# Shaping a minibinder against a 2'-5' RNA ligase family protein

The target is a 2'-5' RNA ligase family protein from Bacillaceae.

Target sequence: MNYFIGIVPPEIYKQRIVRFQQQWRNNKLPNIVEPHITLKAQGGLLLDLRWLEKVVDCCKDIETFQLTLDKADFFGDDVLFLHVKSEEILQLHKKIVHAVAPTDQLIEQYMELEKYVPHLTLGQSHWGLSRDELKEMYGSINKNLELFQPFSVDYLRIYRETEANHYTTYRDLYLKNASP

Starting minibinder: MTLEEKIKRMVEAIRFMQSDNGGTFDEILETLYDNGVIAEHFDADPDNEELVAELREMVRELAEEEDAR

Modelled complex:
Amino acid sequence: MNYFIGIVPPEIYKQRIVRFQQQWRNNKLPNIVEPHITLKAQGGLLLDLRWLEKVVDCCKDIETFQLTLDKADFFGDDVLFLHVKSEEILQLHKKIVHAVAPTDQLIEQYMELEKYVPHLTLGQSHWGLSRDELKEMYGSINKNLELFQPFSVDYLRIYRETEANHYTTYRDLYLKNASP
Amino acid sequence: MTLEEKIKRMVEAIRFMQSDNGGTFDEILETLYDNGVIAEHFDADPDNEELVAELREMVRELAEEEDAR
Repeated sequence: MNYFIGIVPPEIYKQRIVRFQQQWRNNKLPNIVEPHITLKAQGGLLLDLRWLEKVVDCCKDIETFQLTLDKADFFGDDVLFLHVKSEEILQLHKKIVHAVAPTDQLIEQYMELEKYVPHLTLGQSHWGLSRDELKEMYGSINKNLELFQPFSVDYLRIYRETEANHYTTYRDLYLKNASP
Repeated sequence: MTLEEKIKRMVEAIRFMQSDNGGTFDEILETLYDNGVIAEHFDADPDNEELVAELREMVRELAEEEDAR
């Protein structure tokens, strides 16, 4: 069982992303987790939840901010993603990582701090797609998705693995001055 | 791209897969080995099982070296 913390696109965006992902029948990622931007990876988010109060306290004073999903790109040839543009996400990532205080080994394993690249994954080889299918997805993005509009980050979502390879909402943490 | 560069890119890809939705490095690596991605990444003949298994171990060894730093 694992936890991680992410940012969720607005519902309309999320629905468009899922519909796009589902055009490739072998893409299993939508069955694993909803579209999201990982803010804090799993390292150090232990099952005893001792980190939770620290993260909640850390986020009390963080104001809402905007972010933009940008160009598609690949990690290697195996993870197709959208870049995220936001100075605020980089600072928030560092703040949360420092609050959780994982080991240096875990920071390295999960590509955190200096190696953190904020992104939204559309598909990856681990979850059923061939490299040819990923290239096909890449070529289809501008035709099939309206992805490059900014949106507001009003809350963070803590995800929990409720069964093997299936993540659902554990808790939403609303940021300061979030407006309904 | 050199063999060393290909190994490094595969390690990085696996670490990003971990950060998205969990799993251990070893679990992800074995999935990619079993589904033919390792062979494809290195442009290896997938029927040359001995070579593909060796390439898998090179990926694992680099990740272990980085973790030991």

Every structure and outcome described here comes from computation, and no affinity has been measured.

## Helix 3 and the edges of the site

Step 1. Binder V37, in helix 3, rests against target S125, while loop residue N48 has no lasting target contact. What do V37T and N48D do?

Result: Predicted affinity increases greatly, and this design becomes the parent, the running best on which further substitutions are made. T37 only grazes target D78, S125 and R131, and D48 stays off the interface. Binder F16 trades target V117 for V79 and F81. Threonine may suit its polar surroundings better than valine, though neither substitution is tested alone.

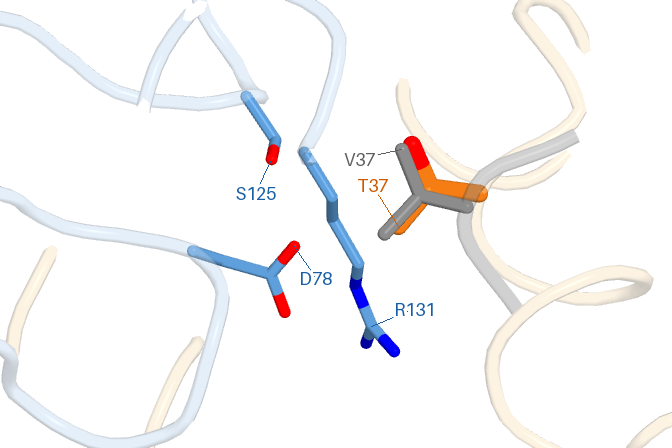
V37T beside target D78, S125 and R131, with the old side chain gray, the new one orange and target residues blue. In every panel, a dashed line is a polar contact in that particular model; only those that persist from model to model count as bonds in the text.

Step 2. Binder S19, in helix 1, touches target Y110, and N35, in helix 2, hydrogen-bonds to the backbone of target S125. How do S19I and N35A fare?

Result: The pair is computed to be highly unfavorable and is dropped. I19 adds contacts with target T38, A41, Q42 and M111, but A35 loses the hydrogen bond and binder F16 leaves target V79 and F81. These losses may outweigh the added packing.

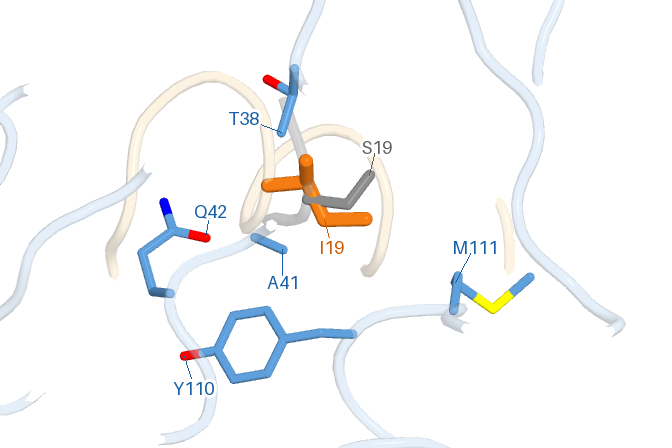
S19I among target T38, A41, Q42, Y110 and M111.

Step 3. Binder H41, in helix 3, hydrogen-bonds to target R131, as D67, in helix 4, does to target Q105 and Q109. What follows from H41Y and D67N?

Result: Predicted binding is weaker, so the parent stays. Y41 lies against target D77 instead of R131, and N67 only brushes target Q105. Binder R9 gains a salt bridge to target D77, apparently too little to offset the lost hydrogen bonds and binder F16's departure from target V79 and F81.

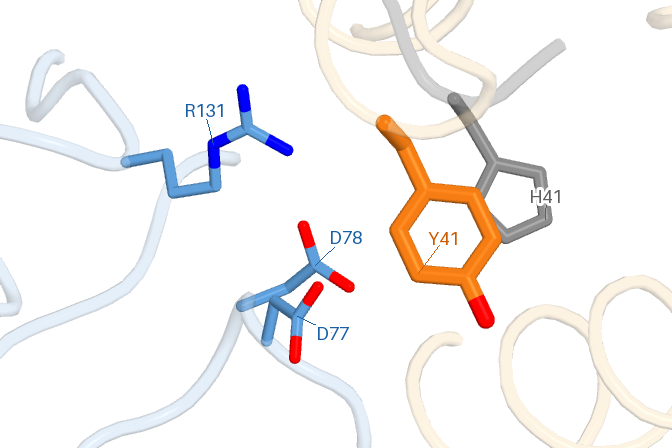
H41Y near target D77, D78 and R131.

## The hydrophobic patch and its neighbors

Step 4. Binder F16, in helix 1, nestles among target F75, V79, F81, M111 and H119, and N35 bonds to the target's S125 backbone. What is the effect of F16L with N35Q?

Result: This variant is expected to be a much weaker binder and is set aside. Q35 preserves the hydrogen bond, whereas L16 retains only target F75 and M111. Leucine probably cannot span this largely hydrophobic patch as a flat ring does.

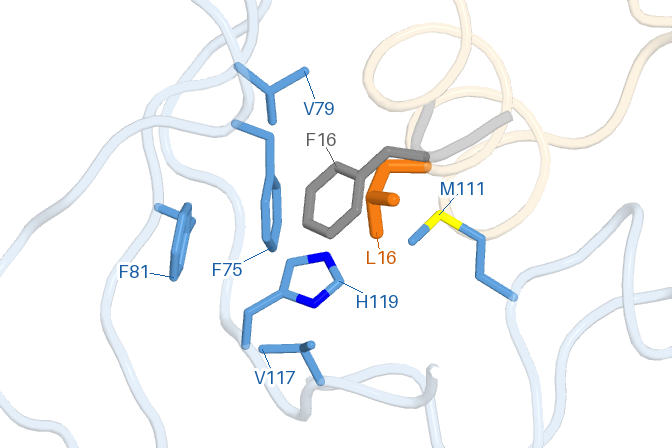
F16L facing target F75, V79, F81, M111, V117 and H119.

Step 5. Binder loop residue N21 touches target W127 and bonds through its backbone to target Y167, while T31, in helix 2, leans on target H126. What happens with N21W and T31H?

Result: Predicted affinity decreases sharply, and neither is kept. W21 adds target L29, V33 and H36, and H31 hydrogen-bonds to target H126. These gains do not explain the outcome, although the extra bulk may be hard to accommodate.

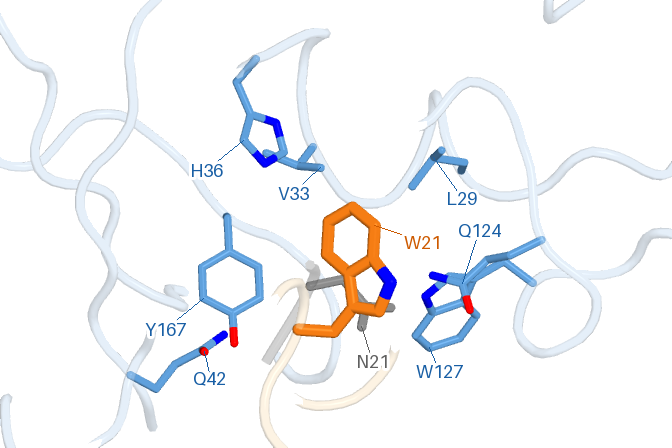
N21W with target L29, V33, H36, W127 and Y167.

Step 6. In binder helix 1, M10 skims target D78 and R131, and F16 covers the hydrophobic patch. How does a design with M10V and F16H compare?

Result: Its predicted binding is far weaker than that of the parent, which stands. V10 has no stable contact, H16 holds only target F75 and M111, and binder H41 releases target R131. Histidine's smaller, polar ring is likely a poor match for the patch.

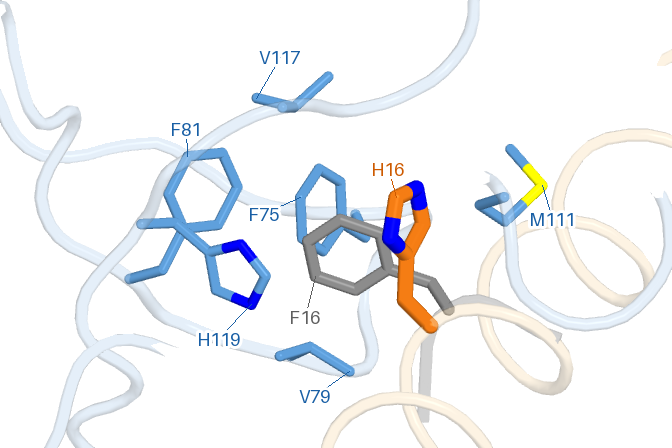
F16H beside target F75, V79, F81, M111, V117 and H119.

Step 7. Binder T31 sits against target H126, and H41 bonds to target R131. What comes of T31S with H41Y?

Result: The pair is predicted to impair binding and is discarded. S31 hydrogen-bonds to target H126, while Y41 moves to target G76 and D77. As in step 3, the link to target R131 disappears and binder F16 loses target V79 and F81, which casts suspicion on the shared tyrosine.

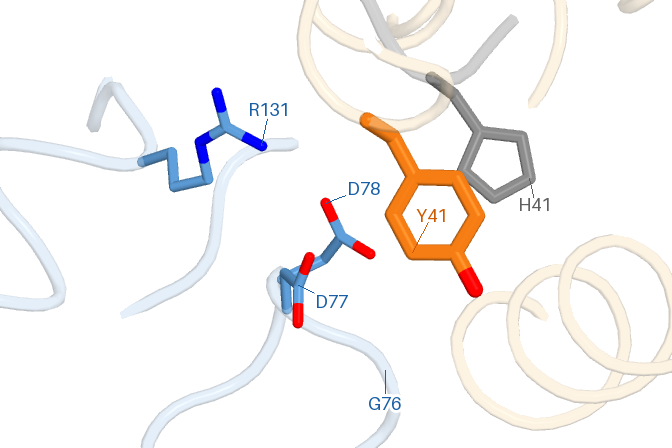
H41Y with target G76, D77, D78 and R131.

## The loop after helix 1

Step 8. Binder loop residue D20 touches and hydrogen-bonds to target T121, and T31 contacts target H126. What do D20S and T31S bring?

Result: Predicted affinity decreases, and the parent remains. The binder adopts a different orientation, with S20 bonded to target T38 and S31 faintly touching target E108 and Q109. Because T31S brings no such shift in step 7, the aspartate may help hold the binder in place.

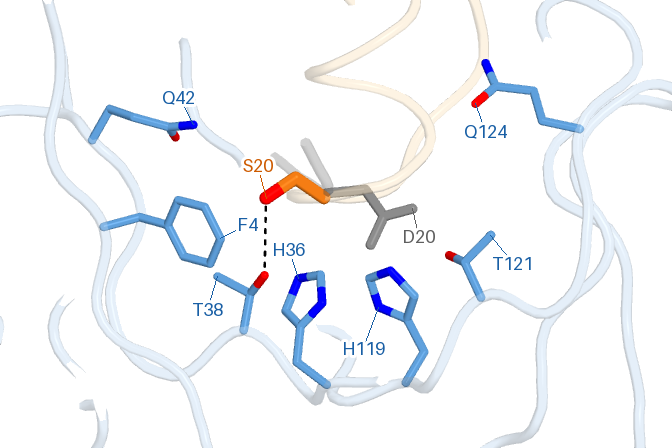
D20S among target H36, T38, H119 and T121.

Step 9. Binder F16 occupies the hydrophobic patch, and loop residue G22 just reaches target Q42 and Y167. How do F16Y and G22E fare?

Result: They are computed to be unfavorable and are not retained. E22 hydrogen-bonds to target Q124, H126 and W127. Y16 bonds to the target's K115 backbone and meets V117, but gives up target V79, F81 and H119. Its hydroxyl may draw the ring out of position.

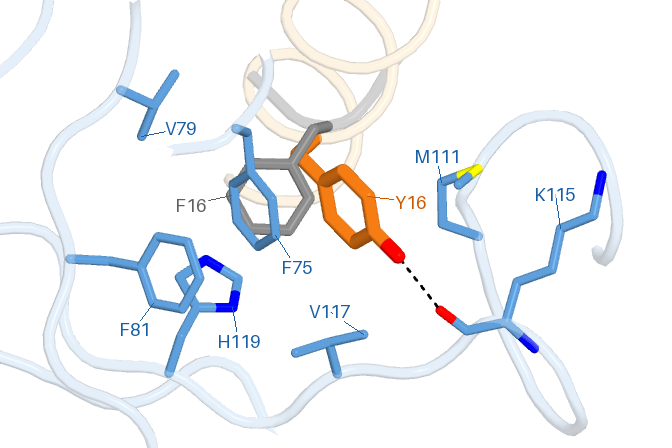
F16Y near target F75, V79, F81, M111, K115 and V117.

Step 10. Binder A13, in helix 1, grazes target F75, and N21 contacts target W127 and Y167. What is the outcome of A13E with N21P?

Result: The design is expected to be a stronger binder and becomes the parent. E13 meets target G76 and D78 and bonds to the target's D77 backbone, despite the nearby negative charges. P21 settles against target F4, H36 and Y167. Proline may suit these rings and stiffen the loop, but the two contributions cannot be separated.

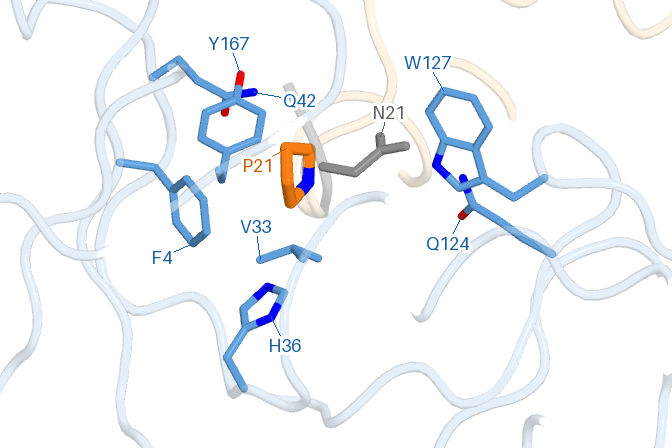
N21P amid target F4, H36, W127 and Y167.

## The contact faces of the helices

Step 11. Binder M10 lightly touches target D78 and R131, and T31 rests on target H126. What do M10R and T31S do?

Result: Predicted binding is weaker, leaving the parent unchanged. S31 bonds to target H126. R10 forms a salt bridge with target D78 but also approaches the target's positive R131, against which binder H41 no longer packs. Repulsion may cancel the benefit of the bridge.

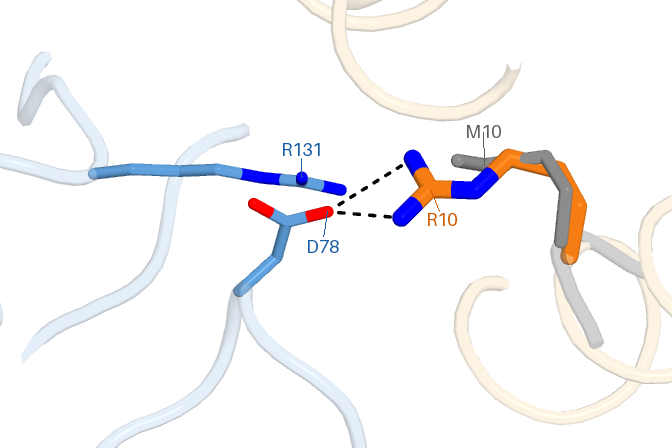
M10R near target D78 and R131.

Step 12. Binder R15, in helix 1, lies along target Q109 and M111, and I28, in helix 2, meets target H126. What follows from R15M and I28H?

Result: They are predicted to impair binding severely and are dropped. M15 keeps target M111 but loses Q109, and H28 still meets target H126. So small a change in contacts does not account for so large an effect.

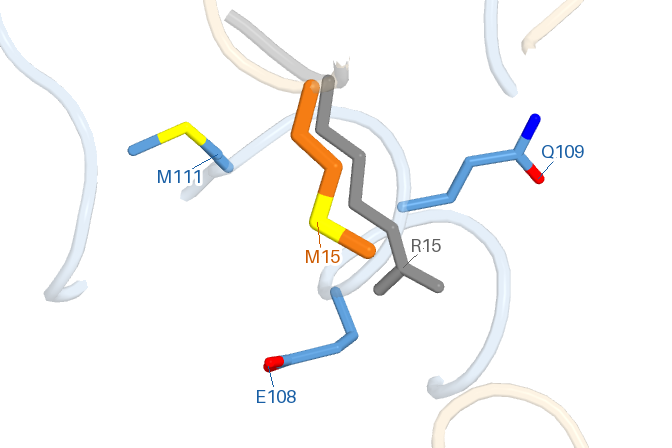
R15M alongside target E108, Q109 and M111.

Step 13. Binder R15 contacts target Q109 and M111, while M17, on the same helix, fits against target D78, V79 and Q124. How do R15K and M17W perform?

Result: Predicted affinity decreases steeply, and the parent stays. K15 exchanges target Q109 for a salt bridge to E108, and W17 extends to target S125 and H126. Both replacements of binder R15 lose target Q109, hinting that arginine matters, although tryptophan's bulk could also be responsible here.

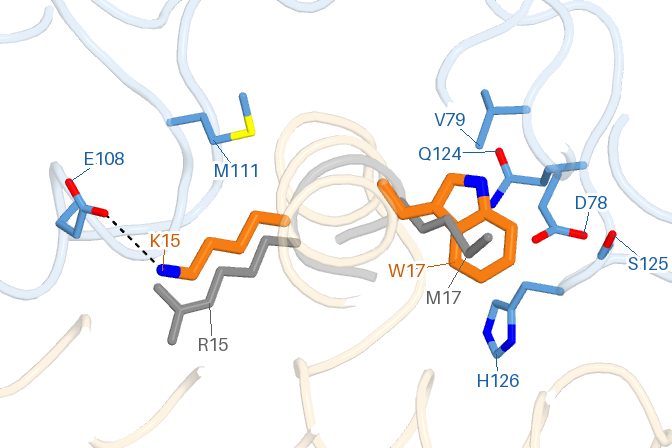
M17W and R15K with target D78, V79, E108, M111, Q124, S125 and H126.

Step 14. Binder F16 now spans target F75, V79, F81, M111, V117 and H119, and G22 skims target Q42, H126 and W127. What happens with F16I and G22I?

Result: The pair is computed to be strongly unfavorable and is discarded. I16 keeps only target F75, and I22 takes over target Y167 from binder P21. Branched isoleucine probably covers the patch poorly, and it may also crowd the loop.

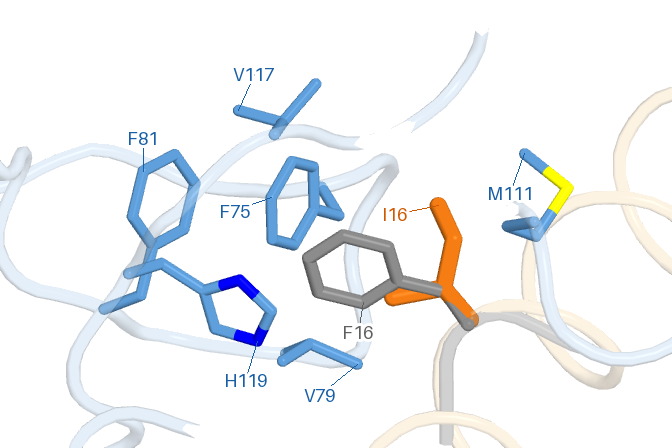
F16I opposite target F75, V79, F81, M111, V117 and H119.

Step 15. Binder L32, in helix 2, touches target S125, and T37 brushes target D78, S125 and R131. What comes of L32M with T37L?

Result: Predicted binding is much weaker, so neither carries forward. M32 shifts to target D78 and L37 presses against target R131. Binder N35 and H41 lose their hydrogen bonds to target S125 and R131, respectively. Together with step 1, this suggests that position 37 suits a small polar side chain.

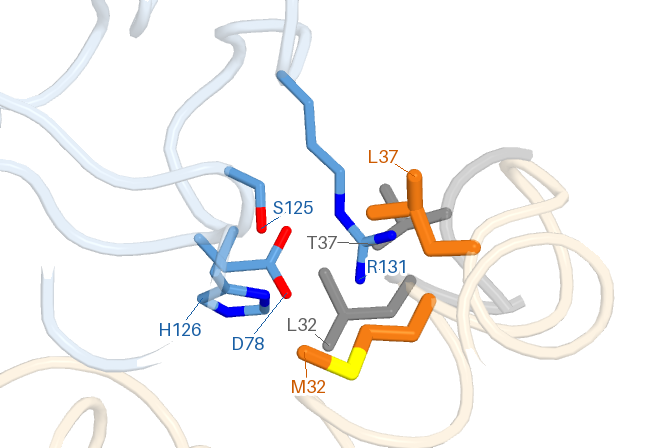
T37L and L32M near target D78, S125, H126 and R131.

Step 16. Binder F16 covers the hydrophobic patch, and D67 bonds through its backbone to target Q105. What is the effect of F16A and D67A?

Result: The variant is expected to be a weaker binder, and the parent stands. A67 keeps the backbone bond, while A16 touches only target F75, so lost packing is the likely cause. The contacts do not explain why the penalty is milder than in step 14.

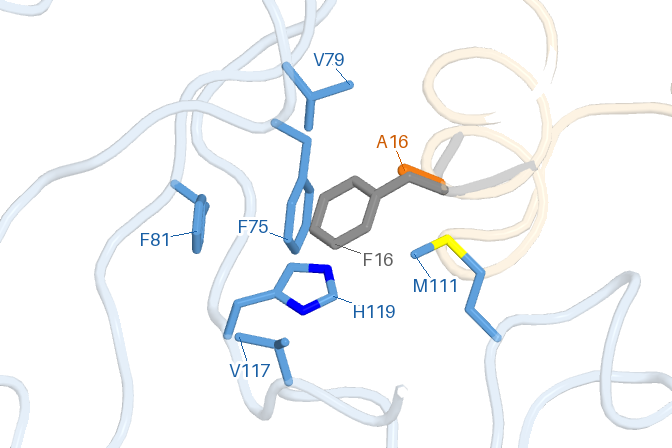
F16A with target F75, V79, F81, M111, V117 and H119.

## The whole interface

The best design comes from step 10 and carries A13E, N21P, V37T and N48D. Its interface is modelled with confidence, and its predicted binding is far stronger than that of the starting design.

Final sequence: MTLEEKIKRMVEEIRFMQSDPGGTFDEILETLYDNGTIAEHFDADPDDEELVAELREMVRELAEEEDAR

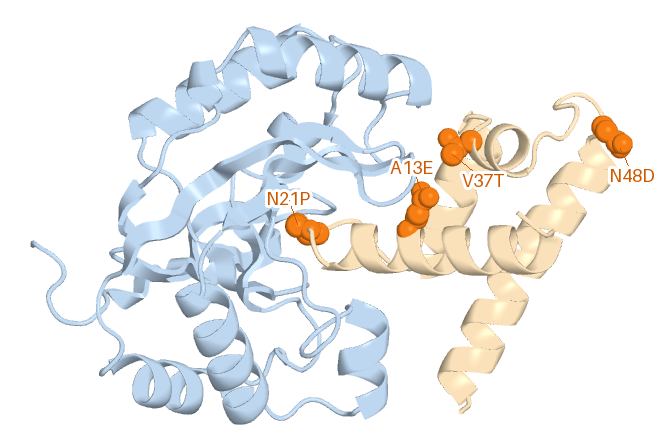
The final complex, with the target pale blue, the binder pale orange and the side chains that differ from the start as orange spheres.

Because all substitutions come in pairs, preferences at single positions are inferences. The predictions most consistently favor phenylalanine at binder position 16, spread across target F75, V79, F81, M111, V117 and H119. Designs with leucine, isoleucine, histidine, tyrosine or alanine there all lose part of that patch and some predicted affinity.

In the binder's loop, they favor D20 bonded to target T121, a compact P21 against the target's aromatic rings, and glycine at 22. Along helix 1, they favor E13 reaching the target's D77 backbone, the long R15 beside target Q109 and M111, and the flexible M17 by target V79. Facing target S125, H126 and R131, the preferred binder combines modestly sized I28, T31 and L32 with hydrogen bonds from N35 and H41 and a small polar T37.

The predictions argue against tryptophan at binder position 17 or 21, leucine at 37, tyrosine at 41, and a positive charge at 10, close to target R131. Extra contacts alone are a poor guide: several designs gain packing, hydrogen bonds or salt bridges and are still predicted to bind more weakly, often while loosening binder F16's hold on the hydrophobic patch.